Student: The target is a bacterial aminoglycoside phosphotransferase, with this sequence: MSVELAPALEEVLRPVLGDVTVENLQRLTGGASRTTWAFSAHARSRSGTAHARSESDTAHARSESDTAQTGGAGRPLILRTGARDDIHASMELEAKVQQRAAAAGAPVPHIVNADNSPAAVGAPYLICDAIAGETIVRRIFRGLDDGGRARLLEQCATALAAIHRADPAGIGLTSPDDLAGWRSRLDEIGDTTATFEWTFRRLADARPEPSPMRLVHGDFRMGNLIVDESGLAAVLDWELTHIGEIYEDLAWFCIRAWRFGAPETLGAGGLGSVETFLQAYESAADTSLDRNTFRWWLTVATLRWGVICRHQAERHLSGESPSVELAAIGRRVSETEWDLLELLSGGGPR

The starting design is an 88-residue minibinder: MKKMSLEEILKQIKESPELQKFLTKDVLKSGDPEEIYDALMIAFKSLIKAKGGTKEEVKAVDKDEDIKEYLKNMSPEELKKLIEEIKK

The two are predicted to dock like this:
């Protein structure tokens, strides 16, 4: 049974935003685990007594009631809903992590409210500001010249540095072992390839010294960013956030999947070379990165994508979840294994 | 790229030092048939790639029943001997 969503949102928002009406509520296409809605909140008219400013007699009196000041568009907001599972961060955890990342300087949407309870809207939810900008990567590329690409790459590195210095303590983040996790995910399929098995063996044999544990985004990549005329406007999709090593986020940004057709010489998200990205991160984080450790994590990231694609292919072959996009997955599996062979041979993107 | 016989594949691996690097002494000493099998399959895939094979042709090695049947039916002693011959 669906809850009447607009009235429910008006009630949820009242303690935080006051009396508002919810308009233009529409469902967006989104991830498999979460449902995303766009809407606007409009302050209802109130008597002129509701916002009396204590500073009305100072030199800078705030002009006005927060009613009717905007051009009628209201406040654009995003609602995300989804049942709790054991893979993704809860809605309240996502909200807390984004607030910690914002406090450290990362560009994230402002969090309005979040609740793990299904009572108010029928599911756990998170409400945040809608951020204007482009999310579709090929449109982002068409809107950038070489200077814009370089600026965006630097901003991505700066955003990651901010995320990684955020305080992860006391909010319920987990610290999974990536290699063991992906081993388990592949074993669930009951089928494998020599390339994947050899890769797991080589990664286990060559595991680098642990680096310090930090807050990581877990899915920082082109496609999860909002880009506007000034560059990086927001980082989205925090559902895989956890405590881990900084190289995880750096390497994930640099796999083939997130180049969206750009050449390997632009290995960092299609925006610039991997080395340029790493140098920008080193500058922003005031640290030194070990390129061998990065390479180990790039191999992990490539293996991660391969296992994800194998699961998607399994869903297509079994008929459990018919989808047009699942038909293209076989090609990505071939590409991933090719990339692993390159990495295992000492090659790979620069 | 046309499909090569198993004999031709093994000969080319033997003649290529860069392909032999996957057949380390540690792999051989492990005595683990699955690790040895994986190492040989990686050498096959690397050969196809080096000869200009497509990404699809490299992946198809995992589905080549002649190669799989030949390798999976070998005893540990036979696998060890095969690797020793290839590394010479």
């Amino acid at each position: 049974m669906s809850v009447e969503l607009a009235p429910a949102l008006e009630e949820v928002l009242r303690p935080v935003l006051g009396d508002v009406t919810v308009e233009n509520l529409q469902r967006l296409t989104g991830g498999a685990s979460r449902t995303t809605w766009a809407f606007s909140a409009h302050a209802r008219s109130r008597s002129g007594t509701a916002h009396a400013r204590s500073e009305s007699d100072t030199a800078h009196a705030r002009s006005e009631s927060d009613t009717a000041q905007t051009g009628g568009a209201g406040r654009p907001l995003i609602l995300r809903t989804g049942a709790r599972d054991d893979i993704h961060a809860s809605m309240e955890l996502e909200a807390k992590v984004q607030q910690r990342a914002a406090a450290a300087g990362a560009p994230v949407p402002h969090i309005v409210n979040a609740d793990n309870s299904p009572a108010a809207v029928g599911a756990p939810y998170l409400i945040c500001d809608a951020i204007a900008g482009e999310t579709i990567v090929r449109r982002i590329f068409r809107g950038l010249d070489d200077g814009g690409r370089a600026r965006l790459l630097e901003q991505c590195a700066t955003a990651l540095a901010a995320i990684h210095r955020a305080d992860p303590a006391g909010i319920g983040l987990t610290s999974p072992d990536d290699l063991a996790g992906w081993r388990s995910r592949l074993d669930e399929i009951g089928d494998t390839t020599a390339t994947f098995e050899w890769t797991f063996r080589r990664l286990a044999d060559a595991r680098p010294e642990p680096s310090p544990m930090r807050l990581v985004h877990g899915d920082f990549r082109m496609g999860n960013l909002i880009v506007d005329e000034s560059g990086l406007a927001a980082v989205l999709d925090w559902e895989l956030t956890h405590i881990g090593e900084i190289y995880e986020d750096l390497a994930w940004f640099c796999i083939r999947a997130w180049r969206f057709g750009a050449p390997e010489t632009l290995g960092a998200g299609g925006l610039g070379s991997v080395e340029t990205f790493l140098q920008a991160y080193e500058s922003a984080a005031d640290t030194s990165l070990d390129r061998n450790t990065f390479r180990w994590w790039l191999t992990v990231a490539t293996l991660r994508w391969g296992v994800i694609c194998r699961h998607q292919a399994e869903r297509h072959l079994s008929g459990e979840s018919p989808s047009v996009e699942l038909a293209a997955i076989g090609r990505r599996v071939s590409e991933t294994e090719w990339d692993l062979l390159e990495l295992l041979s000492g090659g790979g993107p620069r | 790229m046309k499909k090569m016989s198993l004999e031709e594949i093994l000969k080319q691996i033997k003649e290529s030092p860069e392909l032999q690097k996957f057949l380390t002494k540690d792999v051989l000493k492990s005595g683990d048939p699955e690790e040895i099998y994986d190492a040989l399959m990686i050498a096959f895939k690397s050969l196809i790639k080096a000869k200009g094979g497509t990404k699809e042709e490299v992946k198809a090695v995992d589905k080549d029943e002649d190669i799989k049947e030949y390798l999976k039916n070998m005893s540990p002693e036979e696998l060890k001997k095969l690797i020793e011959e290839i590394k010479k």

Which site are we looking at?

Tutor: A mostly helical patch of the target, spanning Asp191 to Asp205 and Arg331 to Ser345. Residues numbered above 88 always belong to the target, and the lower numbers we discuss belong to the binder. All structures are computed, and every verdict on binding comes from assessing those models, with nothing measured.

Student: What does Ser46 to Gln do, in the binder's third helix?

Tutor: It is predicted to strengthen binding. The starting design has no reliable placement on the target, whereas here Gln46 rests against Leu341 and hydrogen-bonds to its backbone. The longer side chain probably supplies reach that serine lacks. This variant becomes the template, the design on which further substitutions are made.

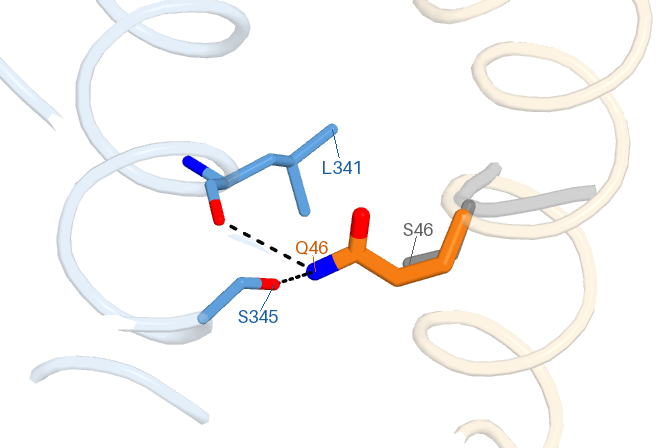
Ser46 to Gln near Leu341 and Ser345, with the old side chain gray, the new one orange and target residues blue. Here and below, any dashes link polar atoms that lie close in one sampled model; a bond that most other predictions lack is treated as absent in the text.

Student: And Asp62 to Gln, in the fourth helix?

Tutor: Predicted affinity is much lower. Asp62 lies against Thr193 and near the similarly charged Glu337, so removing its charge might seem helpful. Yet the variant has no dependable pose, and the contacts don't explain why. The template keeps Asp62.

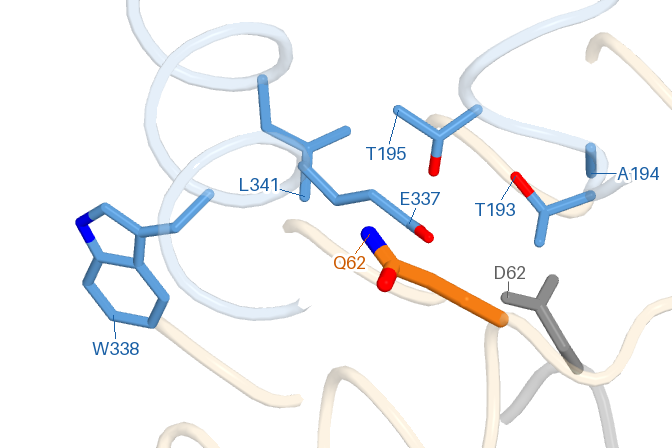
Asp62 to Gln, laid onto the template's pose near Thr193, Ala194, Thr195 and Glu337.

Student: What about Asp38 to Met together with Ala39 to Met?

Tutor: The pair is predicted to weaken binding and is dropped. In the template, both third-helix residues touch Trp198, and Asp38 forms a salt bridge with Arg201. The variant's placement becomes uncertain. Lost charge pairing or added bulk could be responsible, but we cannot separate them.

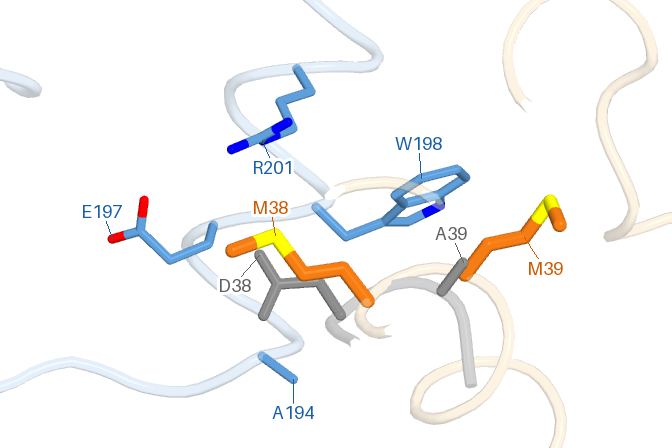
Asp38 to Met and Ala39 to Met beside Ala194, Glu197, Trp198 and Arg201.

Student: How does Glu56 to Asp fare, in the fourth helix?

Tutor: It is predicted to be neutral. Glu56 only grazes Arg331, and the shorter Asp56 grazes Ser334 instead. The charge is preserved and one marginal contact replaces another, which may be why little changes. Glu56 stays.

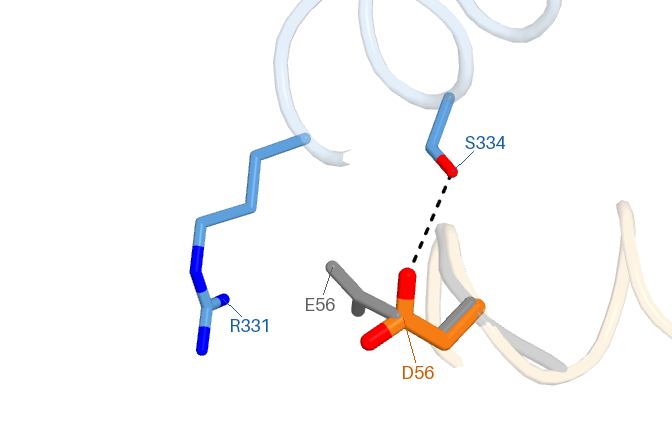
Glu56 to Asp near Arg331 and Ser334.

Student: Suppose we change only Ala39 to Val?

Tutor: That variant is predicted to bind more weakly. Alanine's methyl group sits against Trp198, and with valine no clear pose emerges. A branched side chain may be too bulky so close to the tryptophan ring, so the template is unchanged.

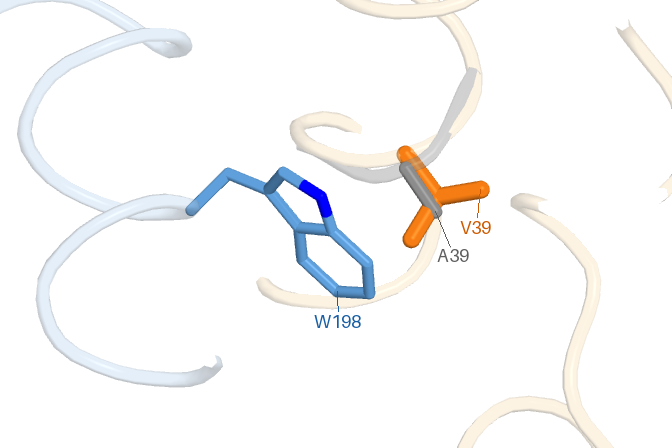
Ala39 to Val next to Trp198.

Student: What happens with Lys45 to Met, in the third helix?

Tutor: It is predicted to be strongly deleterious. Lys45 hydrogen-bonds to Thr195, pairs with Glu337 and leans on Leu341. Methionine offers similar length without the charged tip, and the binder no longer settles convincingly. Those polar contacts may matter in this template, which keeps its lysine.

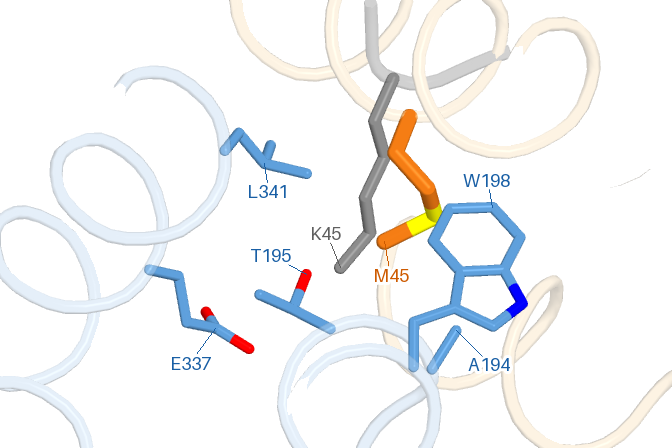
Lys45 to Met among Thr195, Glu337 and Leu341.

Student: And Glu56 to Ile?

Tutor: Predicted affinity falls sharply, so we discard it. No trustworthy pose remains, and losing a faint touch on Arg331 hardly explains that. Since aspartate is tolerated, this position may prefer a polar side chain to a branched hydrophobic one.

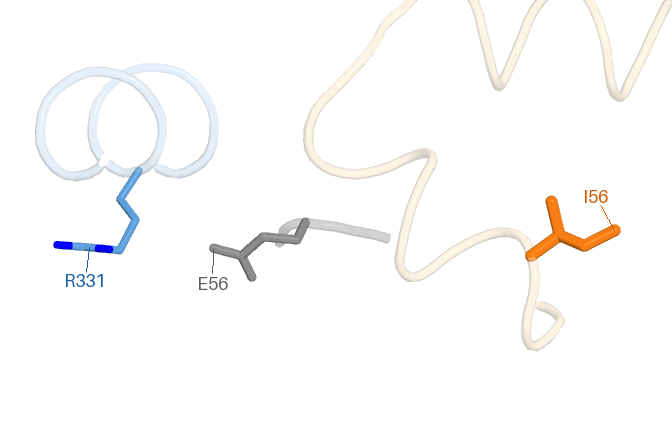
Glu56 to Ile, laid onto the template's pose near Arg331.

Student: What about Ala39 to Leu?

Tutor: This is predicted to weaken binding. Alanine's snug contact with Trp198 gives way to an uncertain pose, as it does with valine. Together they suggest there is little room here, however well leucine might otherwise suit an aromatic ring. Ala39 remains.

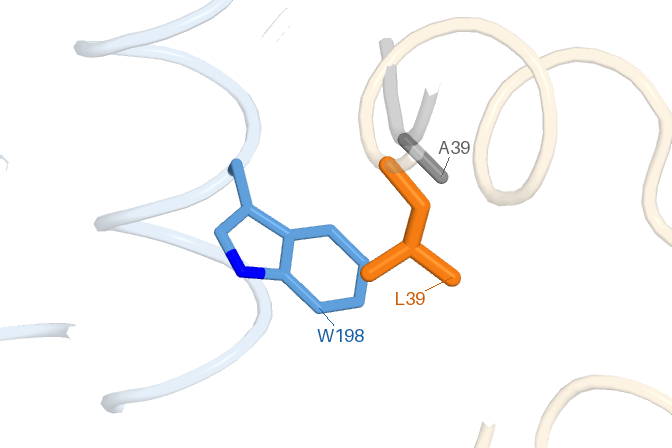
Ala39 to Leu against Trp198.

Student: How about Glu35 to Lys with Met41 to Leu, both in the third helix?

Tutor: The variant is predicted to bind far more weakly and is set aside. Glu35 lies along Arg201 and makes a salt bridge with Arg202, while Met41 touches Ala194. Afterwards the binder cannot be placed reliably. A lysine facing two arginines is plausibly repelled, though the leucine could contribute too.

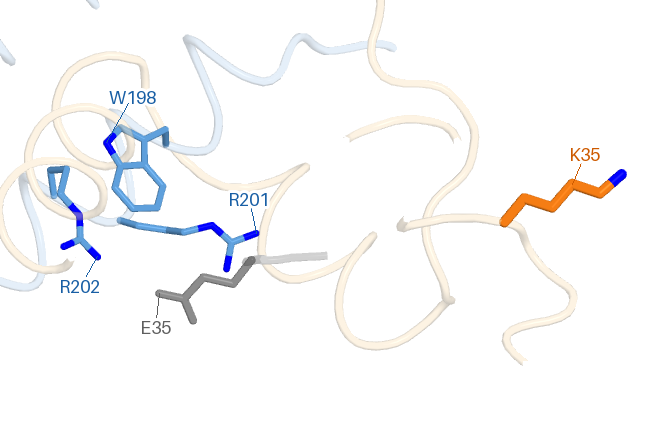
Glu35 to Lys, laid onto the template's pose near Trp198, Arg201 and Arg202.

Student: What does Lys59 to His do, in the fourth helix?

Tutor: Predicted affinity is higher. Lys59 forms a salt bridge with Glu337; His59 hydrogen-bonds to that glutamate and nestles against both it and Ser334. The binder's Asp62 also gains a hydrogen bond to the backbone of Ala194. The compact ring may seat this helix better while keeping a polar partner for Glu337. This is the new template.

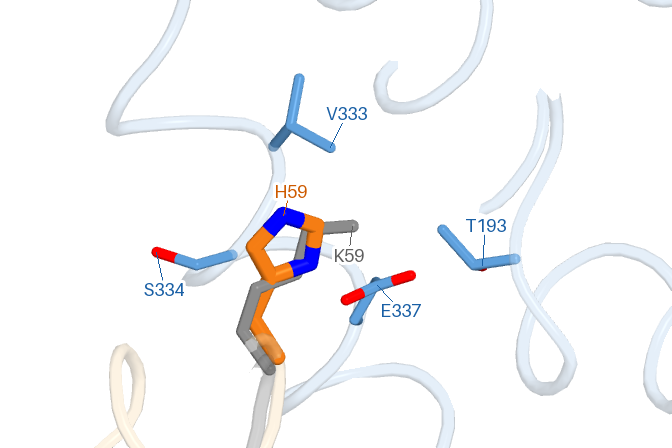
Lys59 to His beside Ser334 and Glu337.

Student: And Asp38 to Leu with Lys55 to Pro?

Tutor: Together they are predicted to be beneficial. Leu38 gives up the salt bridge to Arg201 but spreads across Ala194, Glu197, Trp198 and Arg201, although the binder's Glu35 stops packing against that arginine. In the fourth helix, Pro55 keeps lysine's contacts with Ser334 and Trp338, loses the one with Glu335, and removes a positive charge near Arg256. Broader packing or reduced repulsion could each help, and both substitutions are carried forward.

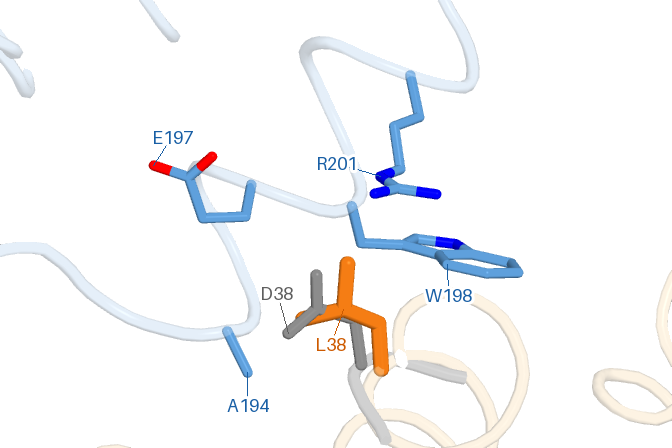
Asp38 to Leu among Ala194, Glu197, Trp198 and Arg201.

Student: What about Tyr37 to Arg, in the third helix?

Tutor: The variant is predicted to bind more tightly. Neither side chain makes lasting contact with the target, though the binder's Glu56 now rests against Ser334. Any effect is presumably indirect, and the contacts leave it unexplained. Arg37 joins the template.

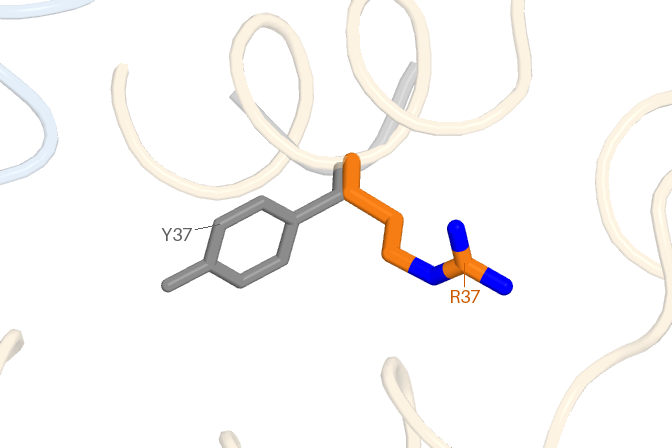
Tyr37 to Arg, with no target residue close enough to be drawn.

Student: How does Ile42 to Phe fare, in the same helix?

Tutor: Predicted affinity is essentially unchanged. Ile42 touches Trp198 and Leu341, and the larger ring extends to Thr195 and Leu344 as well. The binder's Lys45 and Val58 pick up contact with Leu341, while Glu56 leaves Ser334. The ring appears to fit, but wider contact brings no clear gain, so Ile42 stays.

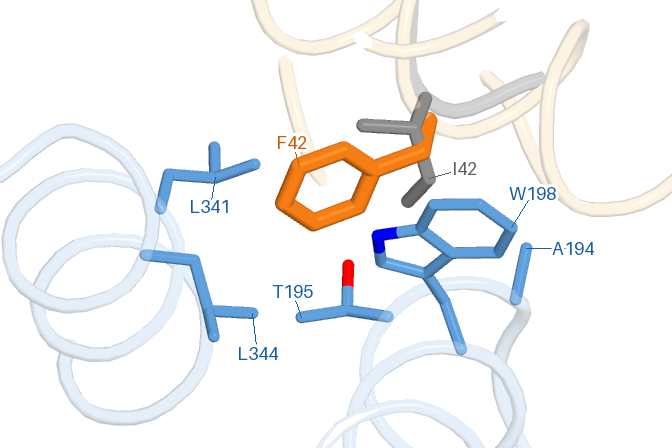
Ile42 to Phe among Thr195, Trp198, Leu341 and Leu344.

Student: Now take Asp32 to Ser, Glu35 to Tyr, Leu38 to Asp and Thr54 to Phe.

Tutor: That combination is predicted to weaken binding greatly, and we keep none of it. In the template, the loop residue Asp32 pairs with Arg201, Glu35 pairs with Arg201 and Arg202, and Leu38 covers the patch around Trp198. Thr54, also in a loop, just brushes Trp338. The variant has no settled pose. Removing both acids from beside the arginines is a plausible cause, but no single substitution can be blamed.

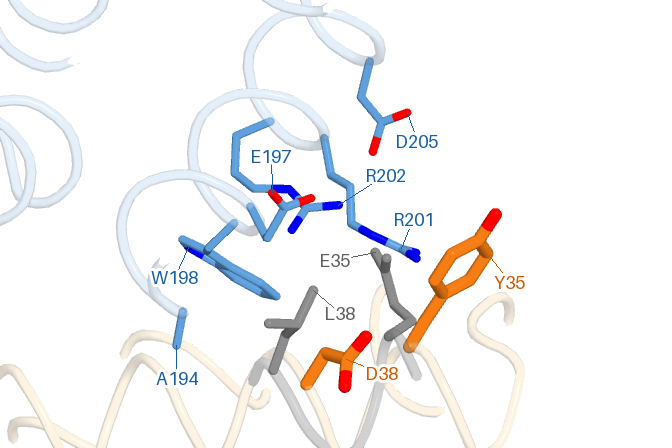
Glu35 to Tyr and Leu38 to Asp, laid onto the template's pose near Glu197, Trp198, Arg201 and Arg202.

Student: What about Ala39 to Gly, Ile42 to Phe, Lys45 to Ala and Asp62 to Gln together?

Tutor: This set is predicted to strengthen binding and becomes the template. Gly39 hardly meets Trp198, while Phe42 again adds Thr195 and Leu344 to isoleucine's contacts. Ala45 touches Leu341 but gives up lysine's bonds to Thr195 and Glu337. Gln62 removes the negative charge near Glu337, keeps the hydrogen bond to Ala194's backbone, and adds bonds to Thr195, including its backbone.

Elsewhere in the binder, Phe22 reaches Trp198, and Lys63 gains a salt bridge with Asp191 and a hydrogen bond to Thr192's backbone. Leu38 loses contact with Trp198, and Glu56 with Ser334.

Student: How does that square with the earlier substitutions at 45 and 62?

Tutor: Context seems to matter, since each of those is deleterious in the predictions when made alone on an earlier template. Perhaps shrinking residue 45 lets Gln62 take over at Thr195, but no variant isolates that.

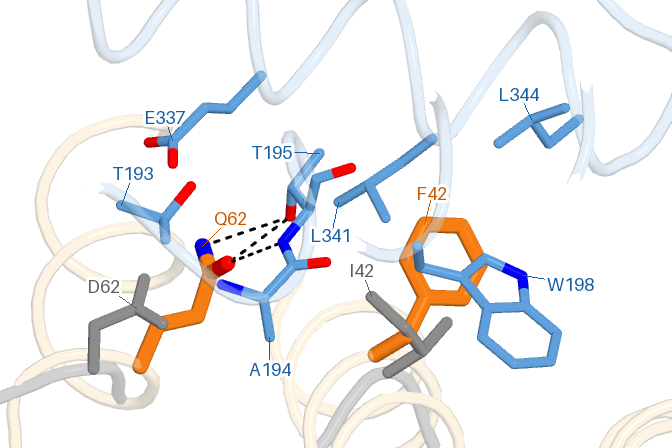
Ile42 to Phe and Asp62 to Gln near Ala194, Thr195, Trp198, Leu341 and Leu344.

Student: And Gly39 to Ala, Gln46 to Tyr, Pro55 to Glu and His59 to Glu?

Tutor: Predicted affinity is far lower, so the template stands. Ala39 restores packing against Trp198, but Tyr46, lying on Leu341 and Ser345, loses the backbone hydrogen bond. Glu55 pairs with Arg256 yet sits near Glu335. Glu59 hydrogen-bonds to Ser334 but replaces histidine's bond to Glu337 with a like charge. The binder's Gln62 also releases Ala194's backbone, and Lys63 releases Asp191 and Thr192. Repulsion and lost hydrogen bonds probably outweigh the gains, though their shares are unknown.

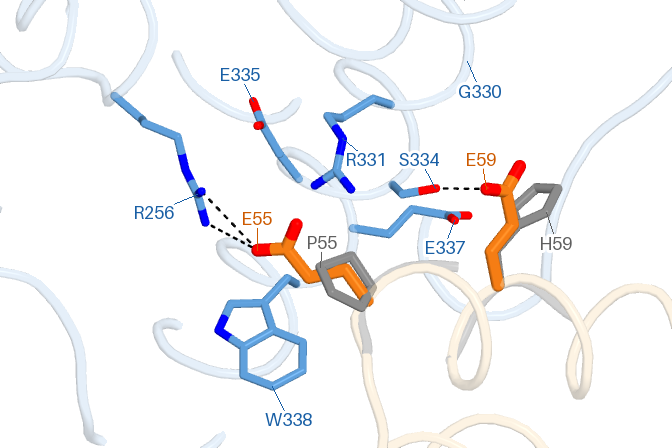
Pro55 to Glu and His59 to Glu near Arg256, Ser334, Glu335 and Glu337.

Student: What does Glu56 to His do?

Tutor: It is predicted to leave binding about the same. In this template Glu56 forms a salt bridge with Arg331, whereas histidine merely skims Ser334. The binder's Asp26 gains a salt bridge with Arg202, Asp32 and Leu38 lose contacts with Arg201, and Glu35 moves away from the like-charged Asp205. These shifts may offset one another. Glu56 is retained.

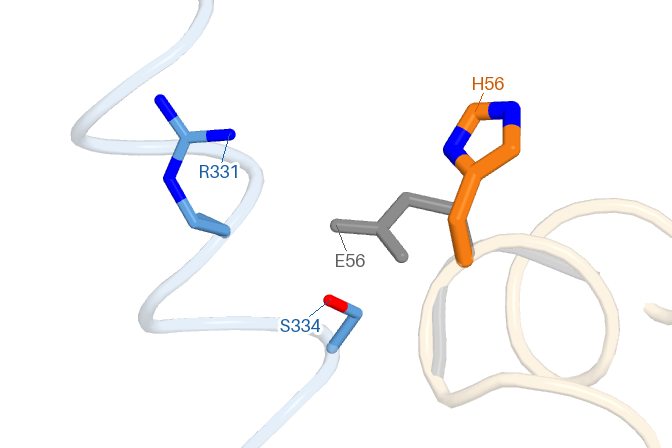
Glu56 to His near Arg331 and Ser334.

Student: Which design comes out best overall?

Tutor: The one carrying Arg37, Leu38, Gly39, Phe42, Ala45, Gln46, Pro55, His59 and Gln62. It has a confidently modelled interface and is predicted to bind far more tightly than the start: MKKMSLEEILKQIKESPELQKFLTKDVLKSGDPEEIRLGLMFAFAQLIKAKGGTPEEVHAVQKDEDIKEYLKNMSPEELKKLIEEIKK

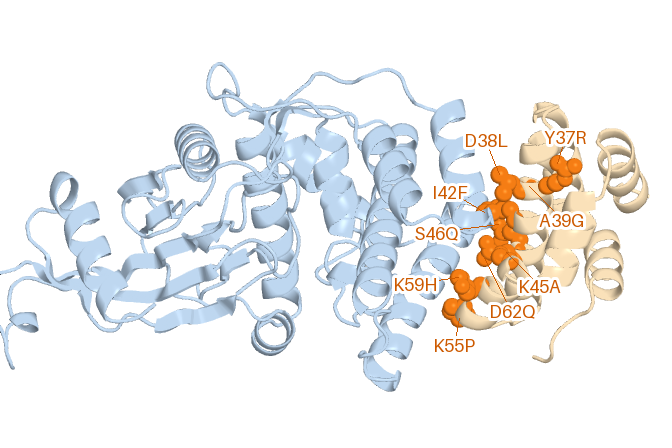
The whole final complex, with the target pale blue, the binder pale orange and side chains that differ from the start as orange spheres.

Student: So what does this target want from a binder?

Tutor: The predictions favor hydrophobic cover over the target's Trp198, Leu341 and Trp338. Binder residues Phe22, Val27 and Phe42 meet Trp198, Phe42 and Ala45 meet Leu341, and Pro55 and Val58 meet Trp338, while Leu38 and Met41 cover Ala194.

Around that core, they favor well-placed polar groups: Gln46 for Leu341's backbone, His59 for Glu337, and Gln62 for Ala194 and Thr195, the last only alongside its companion substitutions. In the best model, acids at binder positions 32 and 35 face Arg201, and lysines at 49 and 63 face Glu342 and Asp191.

They disfavor anything larger than alanine at 39, isoleucine at 56, and a lone swap to methionine at 45. Less certainly, because those substitutions come in groups, they argue against removing the acids that face Arg201 and Arg202 or adding acids beside Glu335 and Glu337.